# Side-chain changes in a nanobody against UPF0201 protein Mpt1_c12220

The target is the archaeal UPF0201 protein Mpt1_c12220.

Target sequence: MVSVQITCPVYPSEDPEKVKDAILNIFPGASLETDDRWIRGEADTDKFYKLIRKQKILDSTRSMMFKGARGGRITLHLNKQVAVVGKISFTEPRTILGTITVTIECDDPEVLIDSIAPRTVDGEEV

Starting nanobody, numbered sequentially rather than by an antibody scheme: QVQLVESGGGLVQPGRSLRLSCAASGYTLSDASVAWYRQAPGKQRELVASIFSSGRTNYADSVKGRFTISRDNGKNTVYLQMNSLKPEDTAVYYCNVIIRGYWGQGTQVTVSS

A model of the two together, with the target as the first chain:
């Protein structure tokens, strides 16, 4: 079973609906709830998978997924403002406005990472 | 509702061949990454073969050269061709949609004299 959870803070300077829309640009099927300055929900990686290919960021995504893997959990941090324009940018967890945090639970992280973000040779998946 | 159904298992003599099928309903396999796993009694489940969305494949060392994973997008089905079967290939074989973590119910393969 693969489960995908989204968490993202909404700061006083931010419009909650704009933050939700940014998340939905990357995870359009997400079931999102806003509770006390946090957006939380369940998602899948279907569009994320397509976007990392369109943007040609497979190698960096792979690196970030392995860096964020601990046991059966993979944690990624996405830039909220870049997500507003429908693009993916990985960021540090300690940003001023927080991150779109994506937590993936799975049985076999290496197999999942190889499927989502395989290695490339000369820009081609291997 | 997503359902994966494995078929094609059975009892065969060593050296013979079987072809396993994984048919999906409620989910399109054509661009999916799919794996075959197997589990023998008292052992941990192990990866056997993968076919990625790109069409590239990967195999466990124990089955390289004997097993071939493939797909038929027209039938929404993934196959595992198993040649030169050995008693140690005896297991329940499961197909798995990697990105979503969907599993089938498994099909028994028994290789015995």
């Amino acid at each position: 079973m693969v489960s995908v959870q989204i968490t993202c803070p909404v700061y006083p300077s931010e419009d909650p609906e704009k933050v939700k829309d940014a998340i939905l640009n990357i995870f359009p099927g997400a079931s999102l709830e806003t509770d006390d300055r946090w957006i939380r929900g369940e998602a899948d990686t279907d569009k994320f998978y397509k976007l990392i290919r369109k943007q040609k960021i497979l190698d960096s995504t792979r690196s970030m997924m392995f860096k964020g893997a601990r046991g059966g959990r993979i944690t990624l941090h996405l830039n909220k403002q870049v997500a507003v324009v429908g693009k993916i940018s990985f960021t540090e967890p300690r940003t001023i406005l927080g991150t779109i945090t994506v937590t993936i639970e799975c049985d076999d992280p290496e197999v999942l990472i190889d499927s989502i973000a395989p290695r490339t040779v000369d820009g081609e998946e291997v | 509702q997503v359902q994966l159904v494995e078929s094609g298992g059975g009892l065969v003599q060593p050296g013979r061949s079987l072809r396993l099928s994984c048919a999906a309903s409620g989910y399109t396999l054509s661009d999916a990454s799919v794996a075959w796993y197997r589990q023998a009694p008292g052992k941990q489940r192990e990866l056997v073969a993968s076919i990625f969305s790109s069409g590239r494949t990967n195999y466990a060392d124990s089955v390289k050269g004997r097993f071939t994973i493939s797909r038929d997008n027209g039938k929404n089905t993934v196959y595992l061709q198993m040649n030169s079967l050995k008693p140690e290939d005896t297991a329940v074989y499961y197909c798995n949609v990697i990105i979503r973590g969907y599993w089938g119910q498994g099909t028994q393969v028994t290789v015995s004299s």

All structures here are computer models, and the binding effects are predicted from them rather than measured.

1. With D31Y and I99T, the binder likely ranks far below the starting design, which remains the current lead. In the lead, D31 in CDR1 has no steady partner, while I99 in CDR3 rests against target Y49 and I116. The candidate cannot be placed reliably on the target, and the two changes cannot be judged separately.

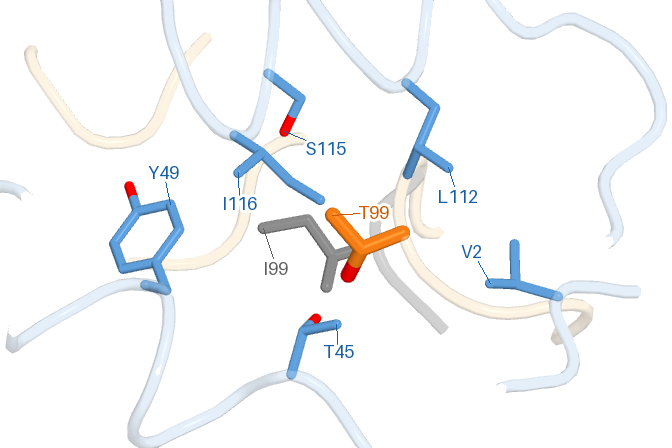
I99T laid onto the earlier pose near target Y49, L112 and I116, with the old side chain gray, the new one orange and target residues blue. These views use one predicted model apiece and draw its polar contacts as dashes; a bond that most other predictions lack is treated as absent in the text.

2. Modelling says D31Y with G101S weakens the interface, so the lead stands. G101 in CDR3 only grazes target M1 and V2, and the candidate has no dependable pose. Sharing D31Y with the previous candidate casts suspicion on that tyrosine, but does not isolate it.

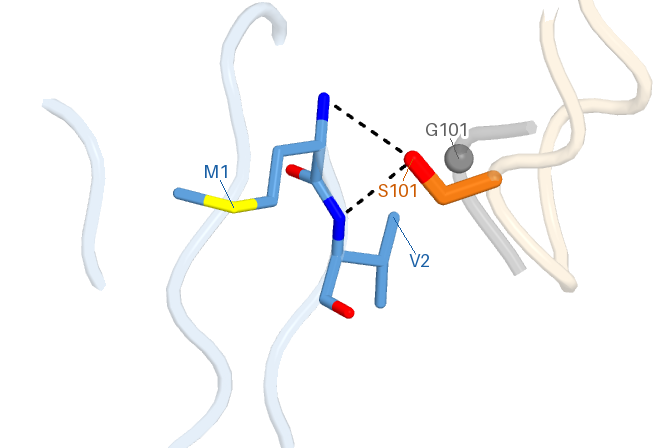
G101S beside target M1 and V2.

3. For the candidate with S33D and S53D, the predicted result is a large gain in binding, and it becomes the current lead. In CDR1, S33 hydrogen-bonds to target S115; D33 keeps that bond and also bonds to and packs against target Y49. In CDR2, position 53 trades its hydrogen bond to Y49 for packing. A carboxylate can accept bonds from two hydroxyls at once, which may suit this site, though the gain belongs to the pair of changes. Elsewhere, binder S54 and R56 engage target E125 and binder I99 reaches target D46, while binder R45 and F52 lose target D107 and D114, respectively.

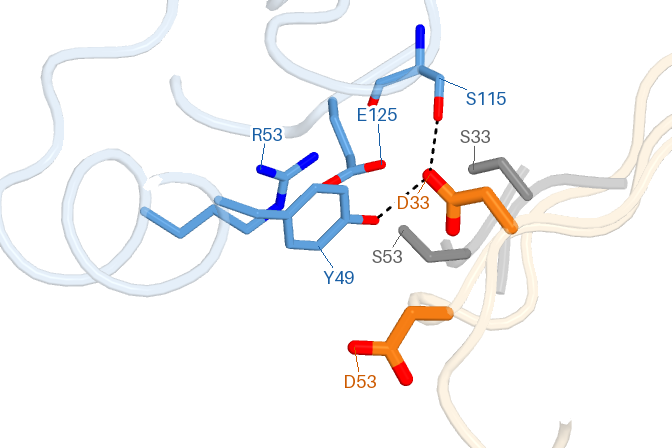
S33D and S53D with target Y49, R53, S115 and E125.

4. Carrying R100Y, the binder is predicted to underperform the current lead by a wide margin. R100 in CDR3 forms salt bridges with target D44 and D46, and its backbone bonds to that of target V2. Tyrosine keeps the backbone bond and hydrogen-bonds to D46, but offers no positive charge to this acidic pair, a likely cause of the loss. New contacts from binder Y37, L47 and F52 do not compensate, and others, including the salt bridge from binder R56 to target E125, disappear.

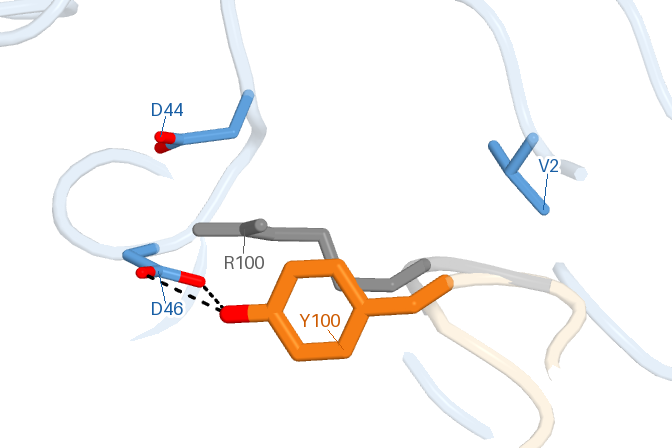
R100Y with target V2, D44 and D46.

5. With R100T, the binder likely falls far below the current lead. The short, neutral threonine holds none of the arginine's contacts, and the nanobody adopts a different pose. R100 therefore appears to help set the orientation of the whole binder.

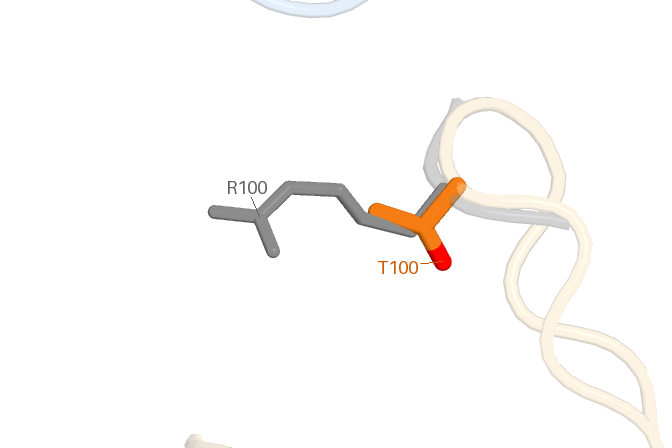
R100T, with the old binder laid onto the new pose and no target residue close enough to draw.

6. The model says S54A weakens the interface relative to the current lead. S54 in CDR2 hydrogen-bonds to target E125 and packs against it, whereas alanine hardly reaches it. Removing the hydroxyl that donates this bond plausibly explains the cost.

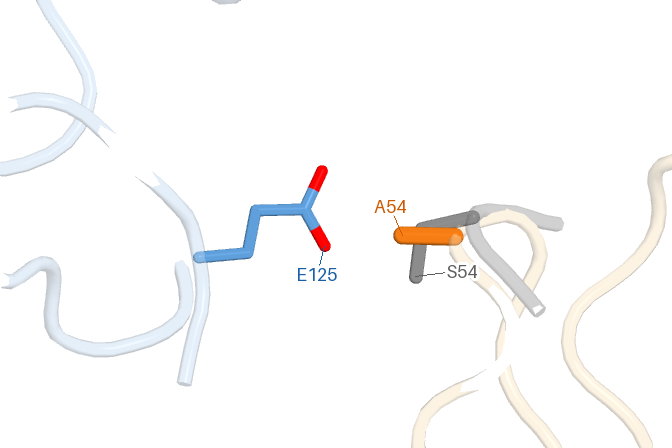
S54A beside target E125.

7. For D33E with F52D, the computed result is a large loss against the current lead. Binder D33 links target Y49 and S115, and F52 in CDR2 lies against S115. No trustworthy pose emerges. The longer glutamate may overshoot its partners, or replacing the aromatic ring with an acid may bring repulsion from target D114.

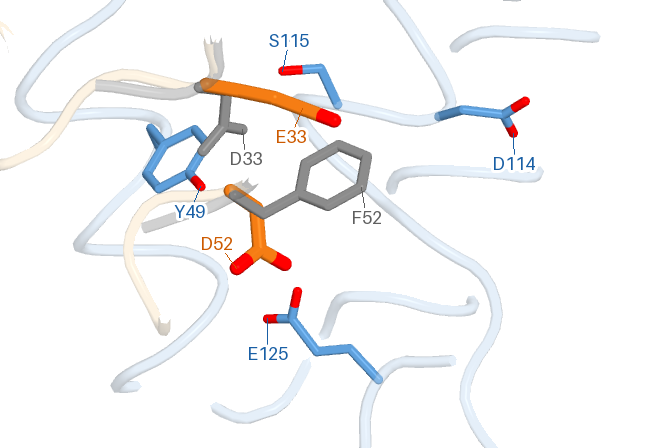
D33E and F52D laid onto the earlier pose near target Y49, D114, S115 and E125.

8. A candidate bearing D31K and R56F is expected to bind far less well than the current lead. In this lead, binder D31 forms a salt bridge with target K50. R56 in CDR2 forms one with target E125, and also packs on target V126 and bonds to its backbone. Lysine would put like charges together, and phenylalanine can make neither polar interaction. Either could explain why the pose becomes uncertain.

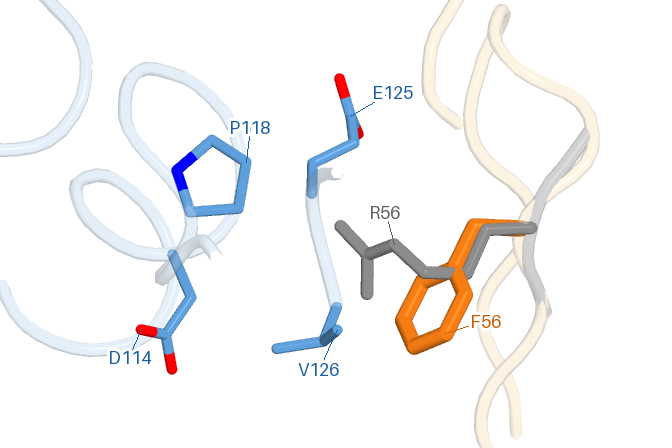
R56F laid onto the earlier pose near target D114, P118, E125 and V126.

9. With D33T alone, the binder likely ranks far below the current lead. The model no longer settles on a pose. Threonine is neutral and branches close to the backbone, so it probably cannot span target Y49 and S115 as aspartate does. This single change shows how much the lead depends on D33.

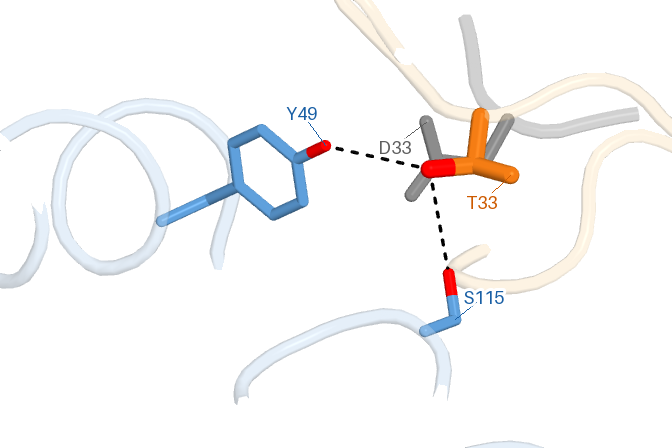
D33T with target Y49 and S115.

10. Modelling says N58K with I99V strengthens the interface, and this candidate becomes the current lead. N58 in CDR2 has no steady contact, and K58 just brushes target V126. Binder I99 packs against target D46, Y49, L112 and I116, whereas the smaller valine retains only Y49. Binder S54 and R56 also lose their hold on target E125. These contacts do not explain the gain, and neither change can claim it alone.

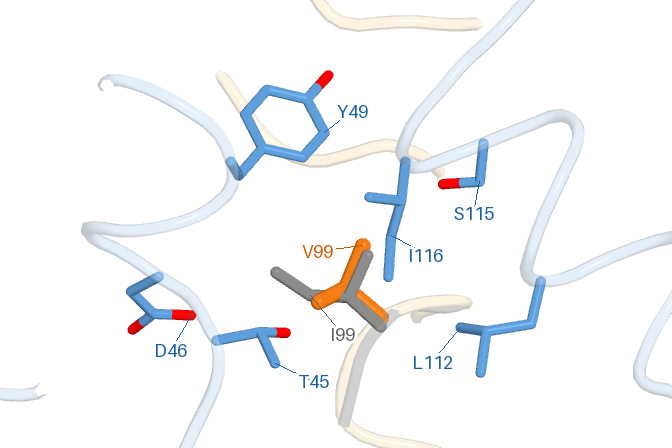
I99V among target D46, Y49, L112 and I116.

11. For I98M with G101M, the prediction is a large loss relative to the current lead. I98 in CDR3 sits against target V111, L112 and S115, a largely nonpolar helical surface, while binder G101 now makes a backbone hydrogen bond with target M1. The candidate lacks a reliable pose. Flexible methionine may fit the helix less snugly than isoleucine, or may crowd the space that glycine leaves open.

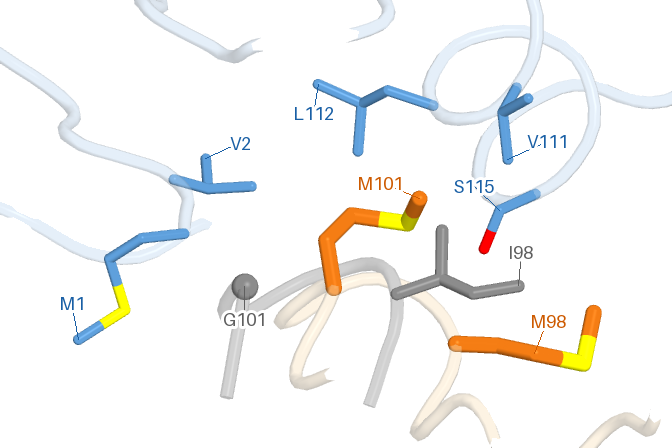
I98M and G101M with target M1, V2, V111, L112 and S115.

12. Carrying D33Q, the binder is predicted to fall well short of the current lead, a large loss. The aspartate both bonds to and packs against target Y49 and S115, but with glutamine no convincing pose is found. Glutamine is longer and uncharged, which suggests that hydrogen-bonding ability alone is not enough here.

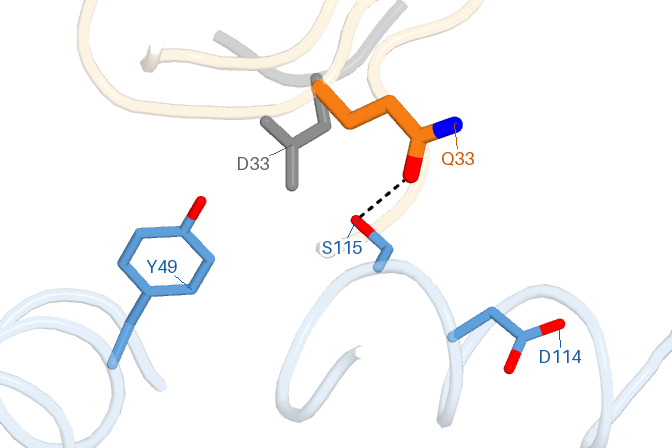
D33Q with target Y49, D114 and S115.

13. With K58I and G101Y, the binder likely sits far below the current lead. Binder K58 only skims target V126, and G101 meets target M1 through its backbone. The candidate's placement is uncertain. A tyrosine ring may not fit beside the target's N-terminus, although losing the lysine could also matter.

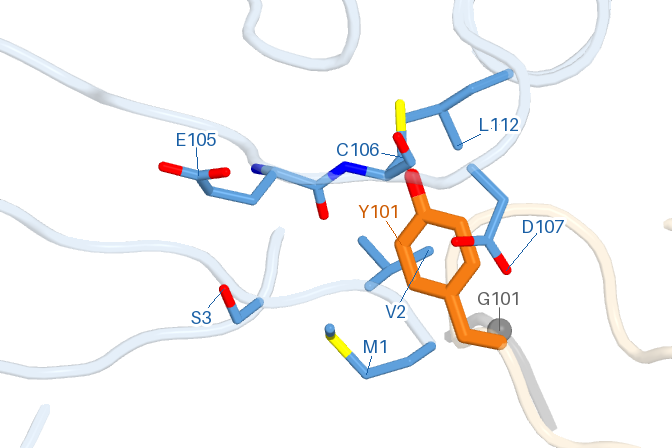
G101Y laid onto the earlier pose near target M1, V2, D107 and L112.

14. The model says D33E with I98L greatly weakens the interface relative to the current lead, and it finds no dependable pose. Both changes look conservative. Yet glutamate lengthens the side chain that links target Y49 and S115, and leucine moves the branch that lies against target V111 and L112. Shape may matter at either site even when charge and hydrophobicity are preserved.

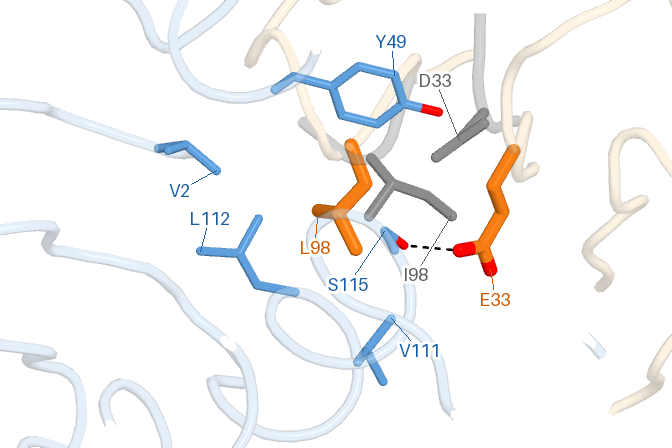
D33E and I98L with target Y49, V111, L112 and S115.

15. For V99T, the predicted result is a gain in binding, and the candidate becomes the current lead. Valine and threonine have nearly the same shape, and both pack against target Y49. A hydroxyl may suit the polar surroundings near target T45 and D46, but no new hydrogen bond appears, so the contacts leave the gain unexplained. The same threonine accompanied D31Y in candidate 1, a reminder that a poor pair need not condemn both changes.

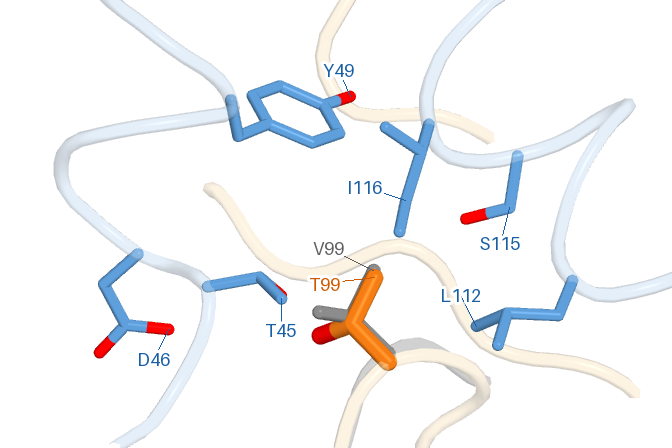
V99T among target T45, D46, Y49 and I116.

16. With T99M and R100K in place, the binder is expected to underperform the current lead greatly. Methionine keeps the contact with target Y49 and extends to S115 and I116. Lysine keeps the salt bridge to target D46 but loses D44 and the backbone bond to V2, and binder D33 loses its hold on Y49. Arginine's broad guanidinium group may be needed to serve both acids, or the larger methionine may disturb the arrangement around Y49.

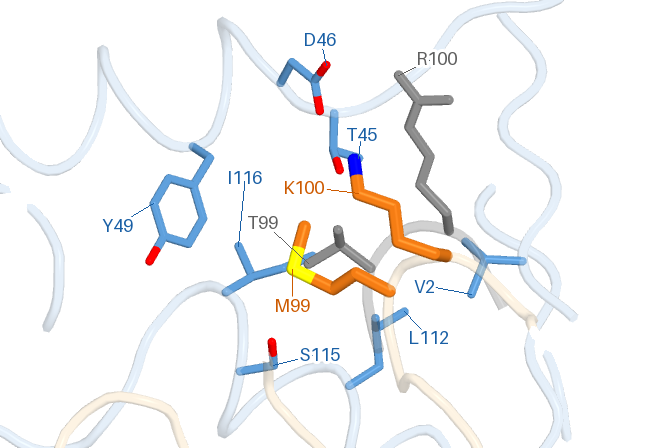
T99M and R100K with target V2, D46, Y49, S115 and I116.

17. With D33L and I98Y, the binder likely ranks far below the current lead, which is retained. Leucine cannot make the aspartate's hydrogen bonds to target Y49 and S115, and tyrosine may be too bulky for the isoleucine's place against target V111 and L112. No reliable pose is available to distinguish these explanations.

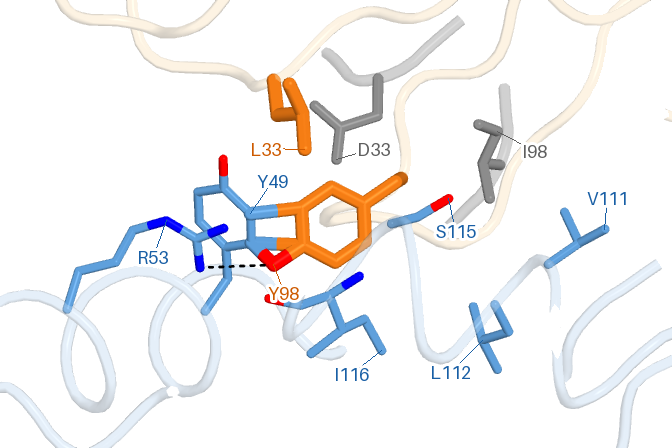
D33L and I98Y with target Y49, V111, L112 and S115.

The best design overall is candidate 15, which carries S33D, S53D, N58K and I99T. It is predicted to bind far better than the starting nanobody, and its interface is modelled with confidence.

Final sequence: QVQLVESGGGLVQPGRSLRLSCAASGYTLSDADVAWYRQAPGKQRELVASIFDSGRTKYADSVKGRFTISRDNGKNTVYLQMNSLKPEDTAVYYCNVITRGYWGQGTQVTVSS

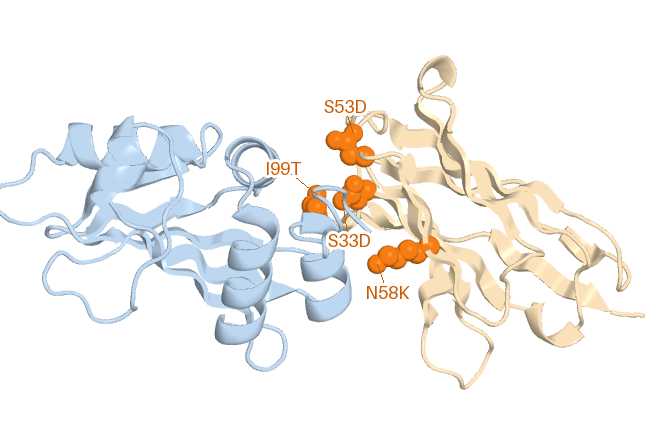
The final complex, with the target pale blue, the binder pale orange and side chains that differ from the start as orange spheres.

The predictions favor a binder that holds target Y49 and S115 with a short acid, D33, flanked by F52 against S115 and D53 against Y49. They favor arginine at binder position 100 for target D44 and D46, with a backbone bond to target V2. Position 99 does best with a small, branched threonine against Y49. Isoleucine at 98 covers target V111 and L112, although it was never changed alone. At the target's C-terminus, binder R56 and K58 both bond to the V126 backbone in the final model, and serine was preferred to alanine at binder position 54 while it engaged target E125.

The predictions most clearly disfavor replacing binder D33 or R100, even with related side chains. Less certainly, because these changes came only in pairs, they argue against tyrosine or lysine at binder position 31, an acid at 52, nonpolar side chains at 56 or 58, methionine at 99, and anything larger than glycine at 101.